# Fitting a nanobody to an archaeal KEOPS subunit

The chemical problem at this site is that greasy and charged groups sit side by side. The target, a subunit of the archaeal KEOPS complex, presents a helix carrying both leucines and acidic residues, next to a strand with backbone available for hydrogen bonding. A binder has to cover the hydrocarbon without leaving polar groups unpartnered. All structures and binding outcomes here come from computation, not measurement.

Target sequence: MPEASTTIDIHYEDSKTARSIMEAISPDNLDAPEGIDVAAKVEGNTLKISISCSRDIGSLLSTVDDLLSCIQAAESAIDKIEK

Starting nanobody: QVQLQESGGGLVQAGGSLRLSCTVSGRLPRYSFMGWFRQAAGKGREFVAAMGWYVVFTYHTDSVKGRFTISKDSAKNTMYLQMNSLKPEDTAVYYCAHFHNFSSILNPDDVDNWGQGTQVTVSS

The two are predicted to dock like this:
């Protein structure tokens, strides 16, 4: 059975921002298909994301792309509020 | 304009090591990926390894896991591929690449920018 996993760490200037992004990418806000596990936590100013996929490699790639797209949208929203 | 320049290729005996470099000219978007592809004679370009340029993320194809390591030096704006335990099957032209979707590793036509390539030859 093919397995694929990866981790993504994103550094922010403060932990409040990191936690806000973590909440935006929670499972309730992601449309992750069955067989893909996404876990996120904040350590200091760093958002740490683990993605594991028991499906094919294509599913992992799509999940990473969707996740980073979601993160970019959340970051843009935070920038607009702090204006 | 993003420009990519590879170096470090050469001839090495099987079991040996090489480190490839790719110097980036220009500014990459925050969520850019950088990676290495290779092309053996008579074959298409195949994915080797990728990393996020600003986010901490790496991914290696199964055939090089444990032997090759992708990394960067942010101060030098340079990406590396450390290749250990080289096999004759690793002989290819190695290209550095810039892309904005991770899914590009399955579709080289979606890569945004390519370097010129550097030849790696592993003799038995």
């Amino acid at each position: 059975m093919p397995e694929a996993s990866t981790t993504i760490d994103i550094h922010y200037e403060d932990s409040k921002t990191a936690r806000s992004i973590m909440e935006a990418i929670s499972p309730d806000n992601l449309d992750a298909p069955e067989g893909i596990d996404v876990a996120a936590k904040v350590e200091g100013n760093t958002l740490k994301i683990s993605i594991s996929c028991s499906r094919d490699i294509g599913s992992l790639l799509s999940t990473v792309d969707d996740l980073l797209s979601c993160i970019q949208a959340a970051e843009s929203a935070i920038d607009k509020i702090e204006k | 304009q993003v420009q990519l320049q590879e170096s470090g290729g050469g001839l090495v005996q099987a079991g040996g090591s090489l480190r490839l470099s790719c110097t980036v000219s220009g500014r990459l978007p925050r969520y850019s990926f950088m990676g290495w592809f290779r092309q053996a004679a008579g074959k298409g370009r195949e994915f080797v390894a990728a990393m996020g340029w600003y986010v901490v993320f790496t991914y290696h194809t199964d055939s090089v896991k444990g032997r090759f390591t992708i990394s960067k030096d942010s101060a030098k704006n340079t990406m590396y591929l450390q290749m250990n335990s080289l096999k004759p099957e690793d002989t290819a032209v190695y290209y550095c690449a810039h892309f904005h979707n991770f899914s590009s590793i399955l579709n080289p036509d979606d890569v945004d920018n390519w370097g010129q390539g550097t030849q790696v030859t592993v003799s038995s």

Numbering runs sequentially along each chain, with no antibody scheme. The nanobody starts with CDR1 against target L68, Q72 and E75, CDR2 along the strand from T6 to I10, and CDR3 over L61, V64 and D65. Mutations are always in the nanobody, and "the parent" is the best design so far.

## 1. R30->H and S103->D

R30 in CDR1 forms a salt bridge with target E75, while S103 in CDR3 hydrogen-bonds to target D65 through both backbone and side chain. The mutant ranks far worse and yields no reliable docked structure. Histidine is shorter than arginine and mostly neutral, and aspartate would face another carboxylate, so either mutation could be responsible.

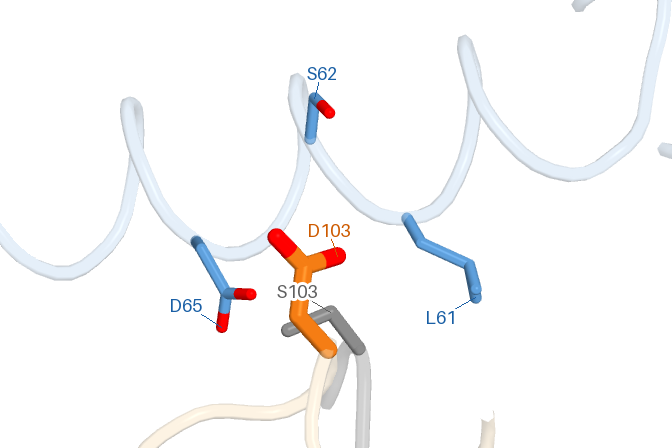
S103->D near target L61, S62 and D65, with the old side chain gray, the new one orange and target residues blue. Here and below, any dashes link polar atoms that lie close in one sampled model; the discussion ignores those that don't recur across predictions.

## 2. T58->D

The backbone of T58 in CDR2 hydrogen-bonds to target T6. This mutant underperforms in silico. D58 only grazes T6, and the bond is gone. Aspartate favors extended strands less than threonine does, which may unsettle the local backbone.

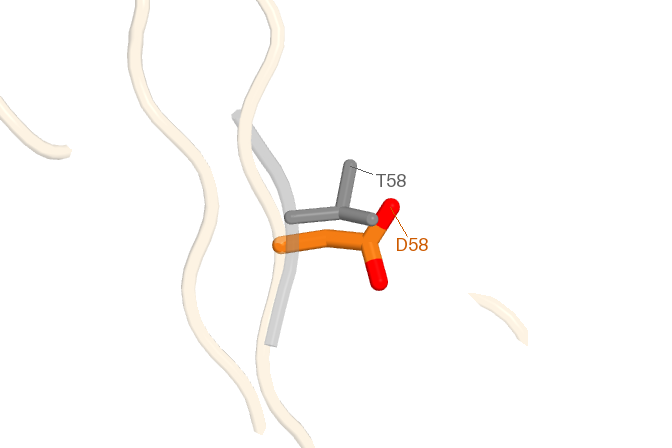
T58->D, with no target residue near enough to draw.

## 3. V56->G

V56 in CDR2 rests against target D9 and shares a backbone-to-backbone hydrogen bond with it. By the model, the glycine version is more likely to bind, and it becomes the parent. The backbone bond survives without the side-chain contact, and nanobody R30 gains a hydrogen bond to the backbone of target H11. Glycine's flexibility may let the loop settle more comfortably.

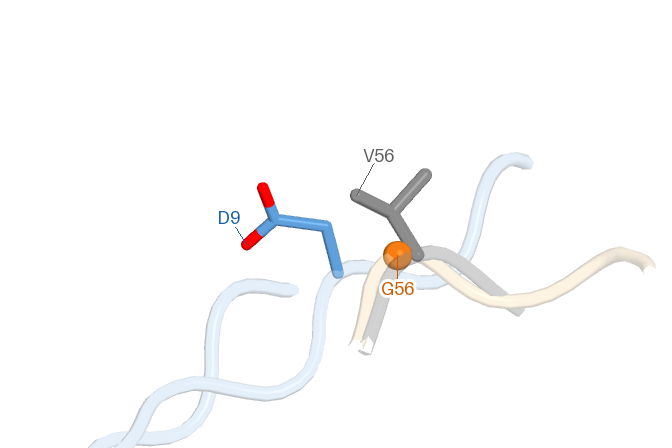
V56->G beside target D9.

## 4. N101->R

N101 in CDR3 makes only glancing contact with target D65. The ranking is essentially unchanged, so the parent stays. Arginine lies against D65 but forms no salt bridge, which may be why the opposite charge brings no benefit.

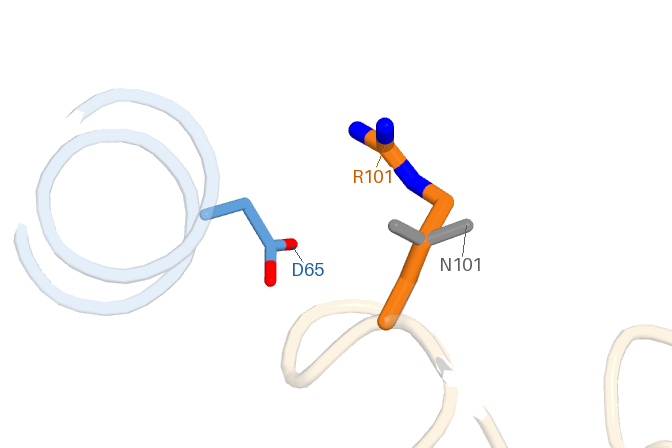
N101->R beside target D65.

## 5. G56->M and F57->H

In CDR2, G56 holds the backbone bond to target D9, and F57 leans on target T6 and I8. The pair is expected to reduce affinity. M56 keeps the bond and adds packing on D9, while H57 keeps both contacts and hydrogen-bonds to T6. Farther away, nanobody R30 loses its salt bridge to E75. That loss may outweigh the additions, though neither mutation can be singled out.

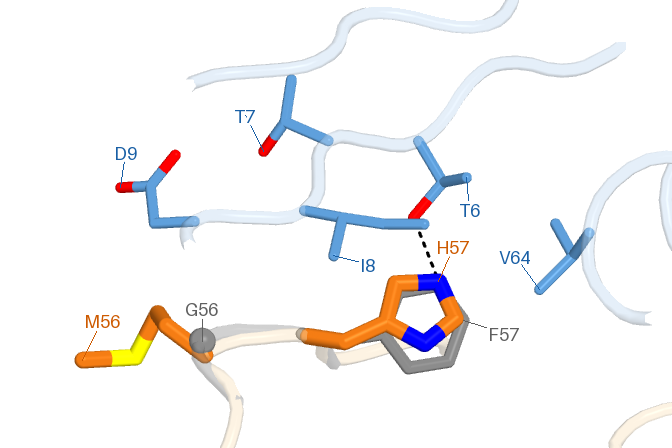
G56->M and F57->H with target T6, T7, I8, D9 and V64.

## 6. H100->L and F102->L

Both positions are in CDR3. H100 has no consistent target contact, whereas F102 covers target L61 and V64 and bonds to D65 through its backbone. The mutant outperforms the parent in silico, and both leucines carry forward.

L102 reproduces the phenylalanine's contacts, and L100 still has no steady partner. Nanobody Y59 loses a contact with target L60, and S103 loses its side-chain bond to D65. The contacts therefore don't explain the gain, which could come from either mutation.

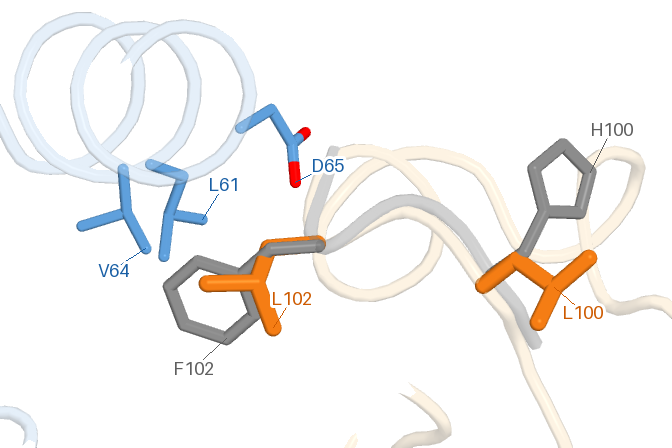
H100->L and F102->L with target L61, V64 and D65.

## 7. G52->L

G52 in CDR2 makes no lasting contact with the target. Leucine here ranks better and joins the parent. It reaches target L68, plausibly filling a gap and burying more of that nonpolar side chain. Nanobody S103 also recovers its side-chain bond to D65, while R30 gives up its bond to H11.

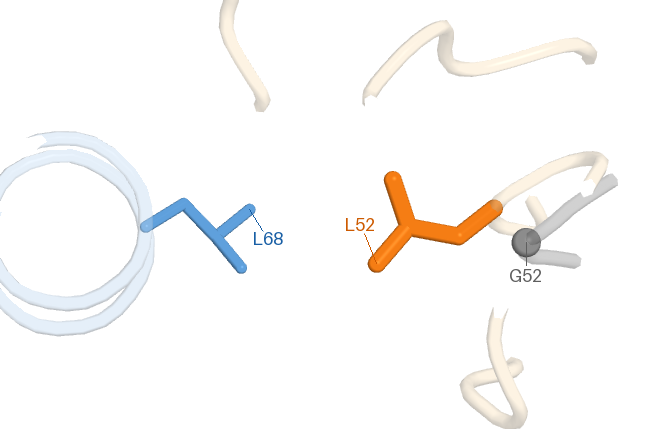
G52->L beside target L68.

## 8. F33->W and L102->A

F33 in CDR1 sits against target L68, and L102 spans target L61 and V64. Predicted affinity drops sharply. W33 touches V64 instead of L68, while A102 keeps L61 and the backbone bond to D65 but no longer reaches V64. The S103 side-chain bond also disappears. Enlarging one residue while shrinking the other seems to spoil the fit, though their separate effects are unknown.

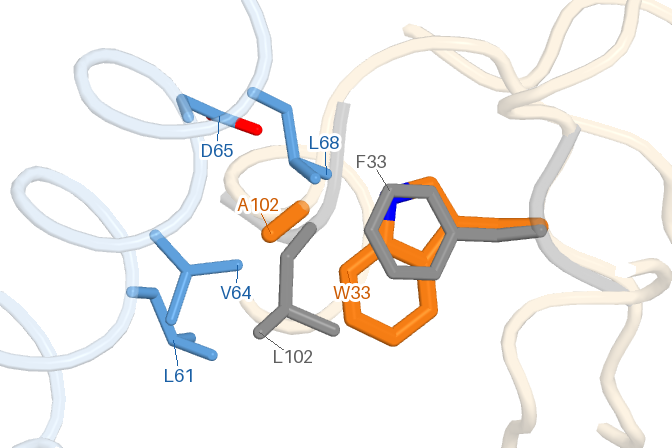
F33->W and L102->A with target L61, V64, D65 and L68.

## 9. Y31->G and L102->K

Y31 in CDR1 lies across target L68, Q72 and E75 and hydrogen-bonds to E75, while L102 covers L61 and V64. The model finds this mutant much less likely to bind and cannot place it with confidence. Glycine removes a broad contact surface, and lysine brings charge to a greasy patch. Either might be enough.

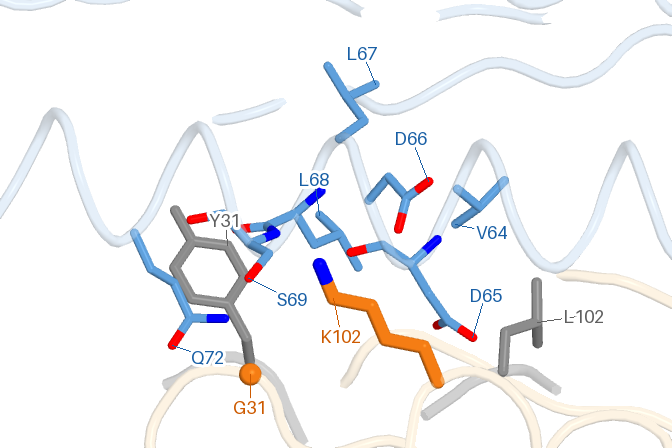
Y31->G and L102->K laid onto the parent's pose, with target V64, D65, L68, Q72 and neighbors.

## 10. F57->L and L106->V

In the current parent, F57 contacts target T6, and L106 in CDR3 contacts target L61. The combination underperforms by a wide margin in silico. L57 touches both T6 and I8, but V106 has no steady contact. Nanobody R30 regains its H11 bond, and S103 loses its side-chain bond. Valine's shorter reach is a plausible cause, as is the missing ring at 57.

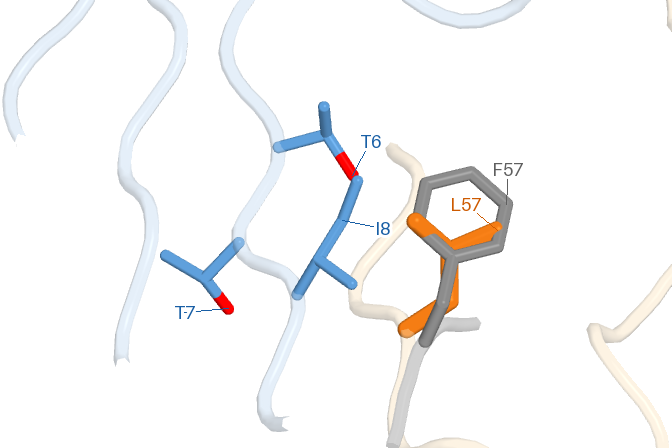
F57->L with target T6, T7 and I8.

## 11. F57->H

Here F57, resting on target T6, changes alone. The mutant ranks far below the parent. H57 merely brushes T7, nanobody G56 loses its backbone bond to D9, and Y59 leaves target I57. New contacts from N101 to D65 and from L106 to target I57 don't compensate. The smaller, more polar ring appears to seat CDR2 less well, which could also have contributed in mutant 5.

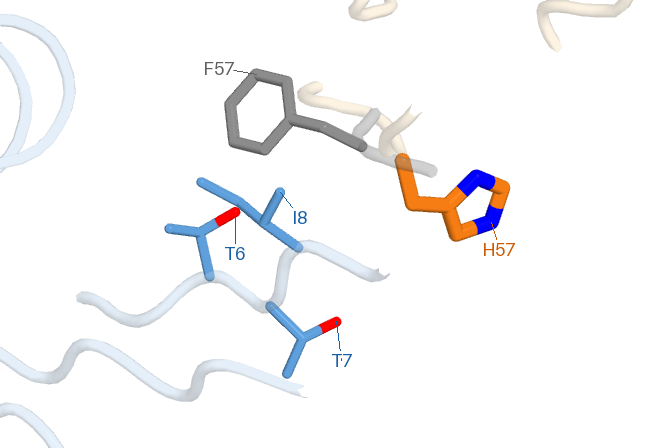
F57->H with target T6, T7 and I8.

## 12. F33->K

F33 contributes an aromatic contact with target L68. Lysine is expected to reduce affinity greatly. It scarcely reaches L68 or D65, and although nanobody L102 now leans on D65, S103 loses its side-chain bond there. Nonpolar cover has probably been traded for a charge with no good partner.

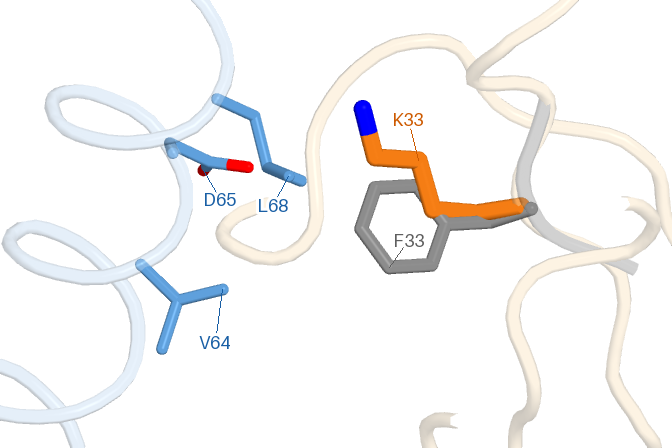
F33->K with target V64, D65 and L68.

## 13. S32->A

S32 in CDR1 has no stable contact with the target. The mutant performs on a par with the parent in silico and is not kept. Alanine makes no steady contact either, suggesting the hydroxyl matters little to this interface.

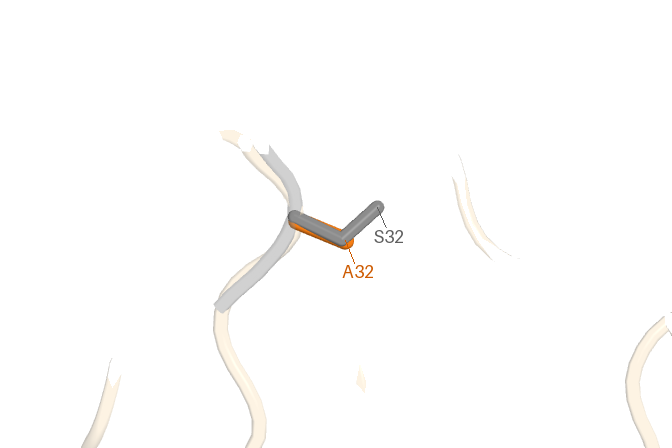
S32->A, with no target residue within drawing range.

## 14. V55->Y

V55 in CDR2 nestles against target I10. With tyrosine, binding is less likely by the model. Y55 still touches I10, so the contacts offer no clear explanation. The larger ring may simply fit less neatly beside the strand.

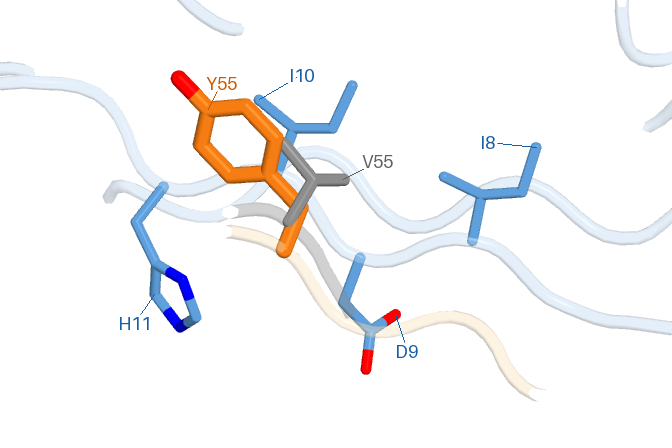
V55->Y with target I8, D9, I10 and H11.

## 15. N101->R and S103->T

N101 skims target D65, and S103 hydrogen-bonds to it through backbone and hydroxyl. The mutant ranks about level with the parent, which is retained. T103 preserves both bonds and adds contact with target L61 and S62, R101 again rests on D65, and nanobody Y59 picks up L61. Threonine is probably tolerated because it keeps the hydroxyl, but the extra packing earns no evident gain.

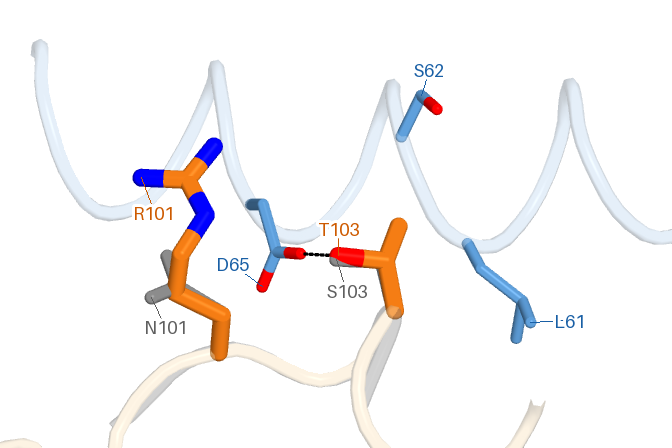
N101->R and S103->T with target L61, S62 and D65.

## 16. I105->L and L106->V

I105 and L106 in CDR3 both press on target L61. This mutant ranks worse. L105 holds that contact, but V106 again falls away, and S103 loses its side-chain bond. Nanobody F57, Y59 and L102 gain contacts with V64, L61 and D65, respectively. Both mutants containing V106 fare poorly, which hints that leucine's reach matters, although that mutation never appears alone.

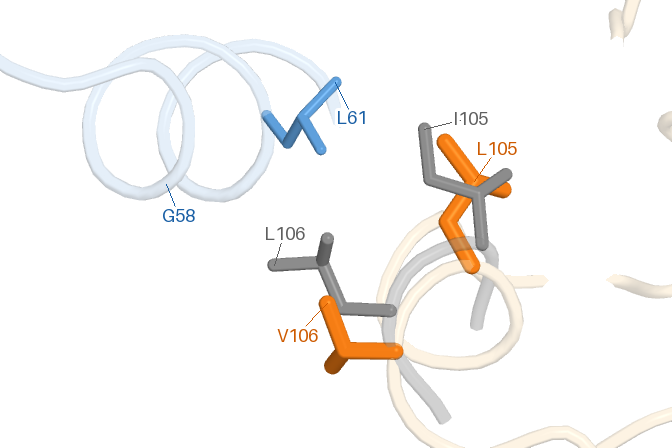
I105->L and L106->V with target G58 and L61.

## The resulting design

The best design is mutant 7, carrying G52->L, V56->G, H100->L and F102->L. It ranks far better than the starting nanobody, and its interface is predicted with confidence.

Final nanobody: QVQLQESGGGLVQAGGSLRLSCTVSGRLPRYSFMGWFRQAAGKGREFVAAMLWYVGFTYHTDSVKGRFTISKDSAKNTMYLQMNSLKPEDTAVYYCAHFLNLSSILNPDDVDNWGQGTQVTVSS

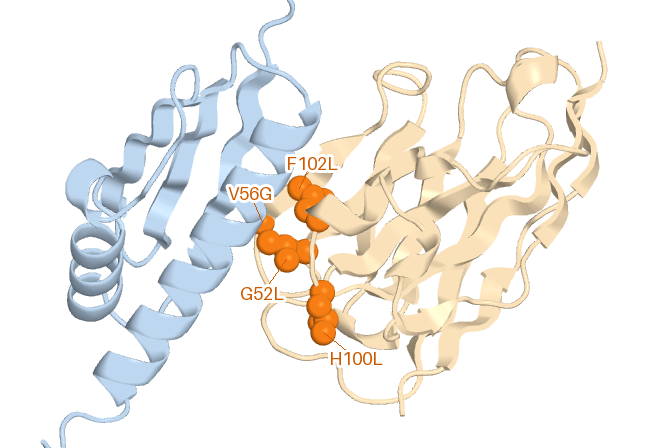
The final complex, with the target pale blue, the nanobody pale orange and side chains that differ from the start as orange spheres.

## What this target wants

On the helix, the predictions favor well-fitted nonpolar side chains. Nanobody Y31, F33 and L52 cover target L68, L102 spans L61 and V64, and I105 and L106 add to the cover on L61. The helix's acidic residues take specific partners: R30 and the Y31 hydroxyl for E75, and for D65 the backbone of 102 and 103 plus a serine or threonine hydroxyl at 103.

Along the strand, the model prefers compact valine at 55 against target I10, glycine at 56 with its backbone bonded to D9, and phenylalanine at 57 against T6. Nanobody Y59 adds a contact with target I57.

The clearest things to avoid, each predicted from a single mutation, are lysine at 33, histidine at 57, tyrosine at 55 and aspartate at 58. Paired mutations also caution against aspartate at 103, alanine or lysine at 102, valine at 106, tryptophan at 33, and giving up R30 or Y31. Positive charge near an acid is not enough in itself, since arginine at 101 brings no predicted gain.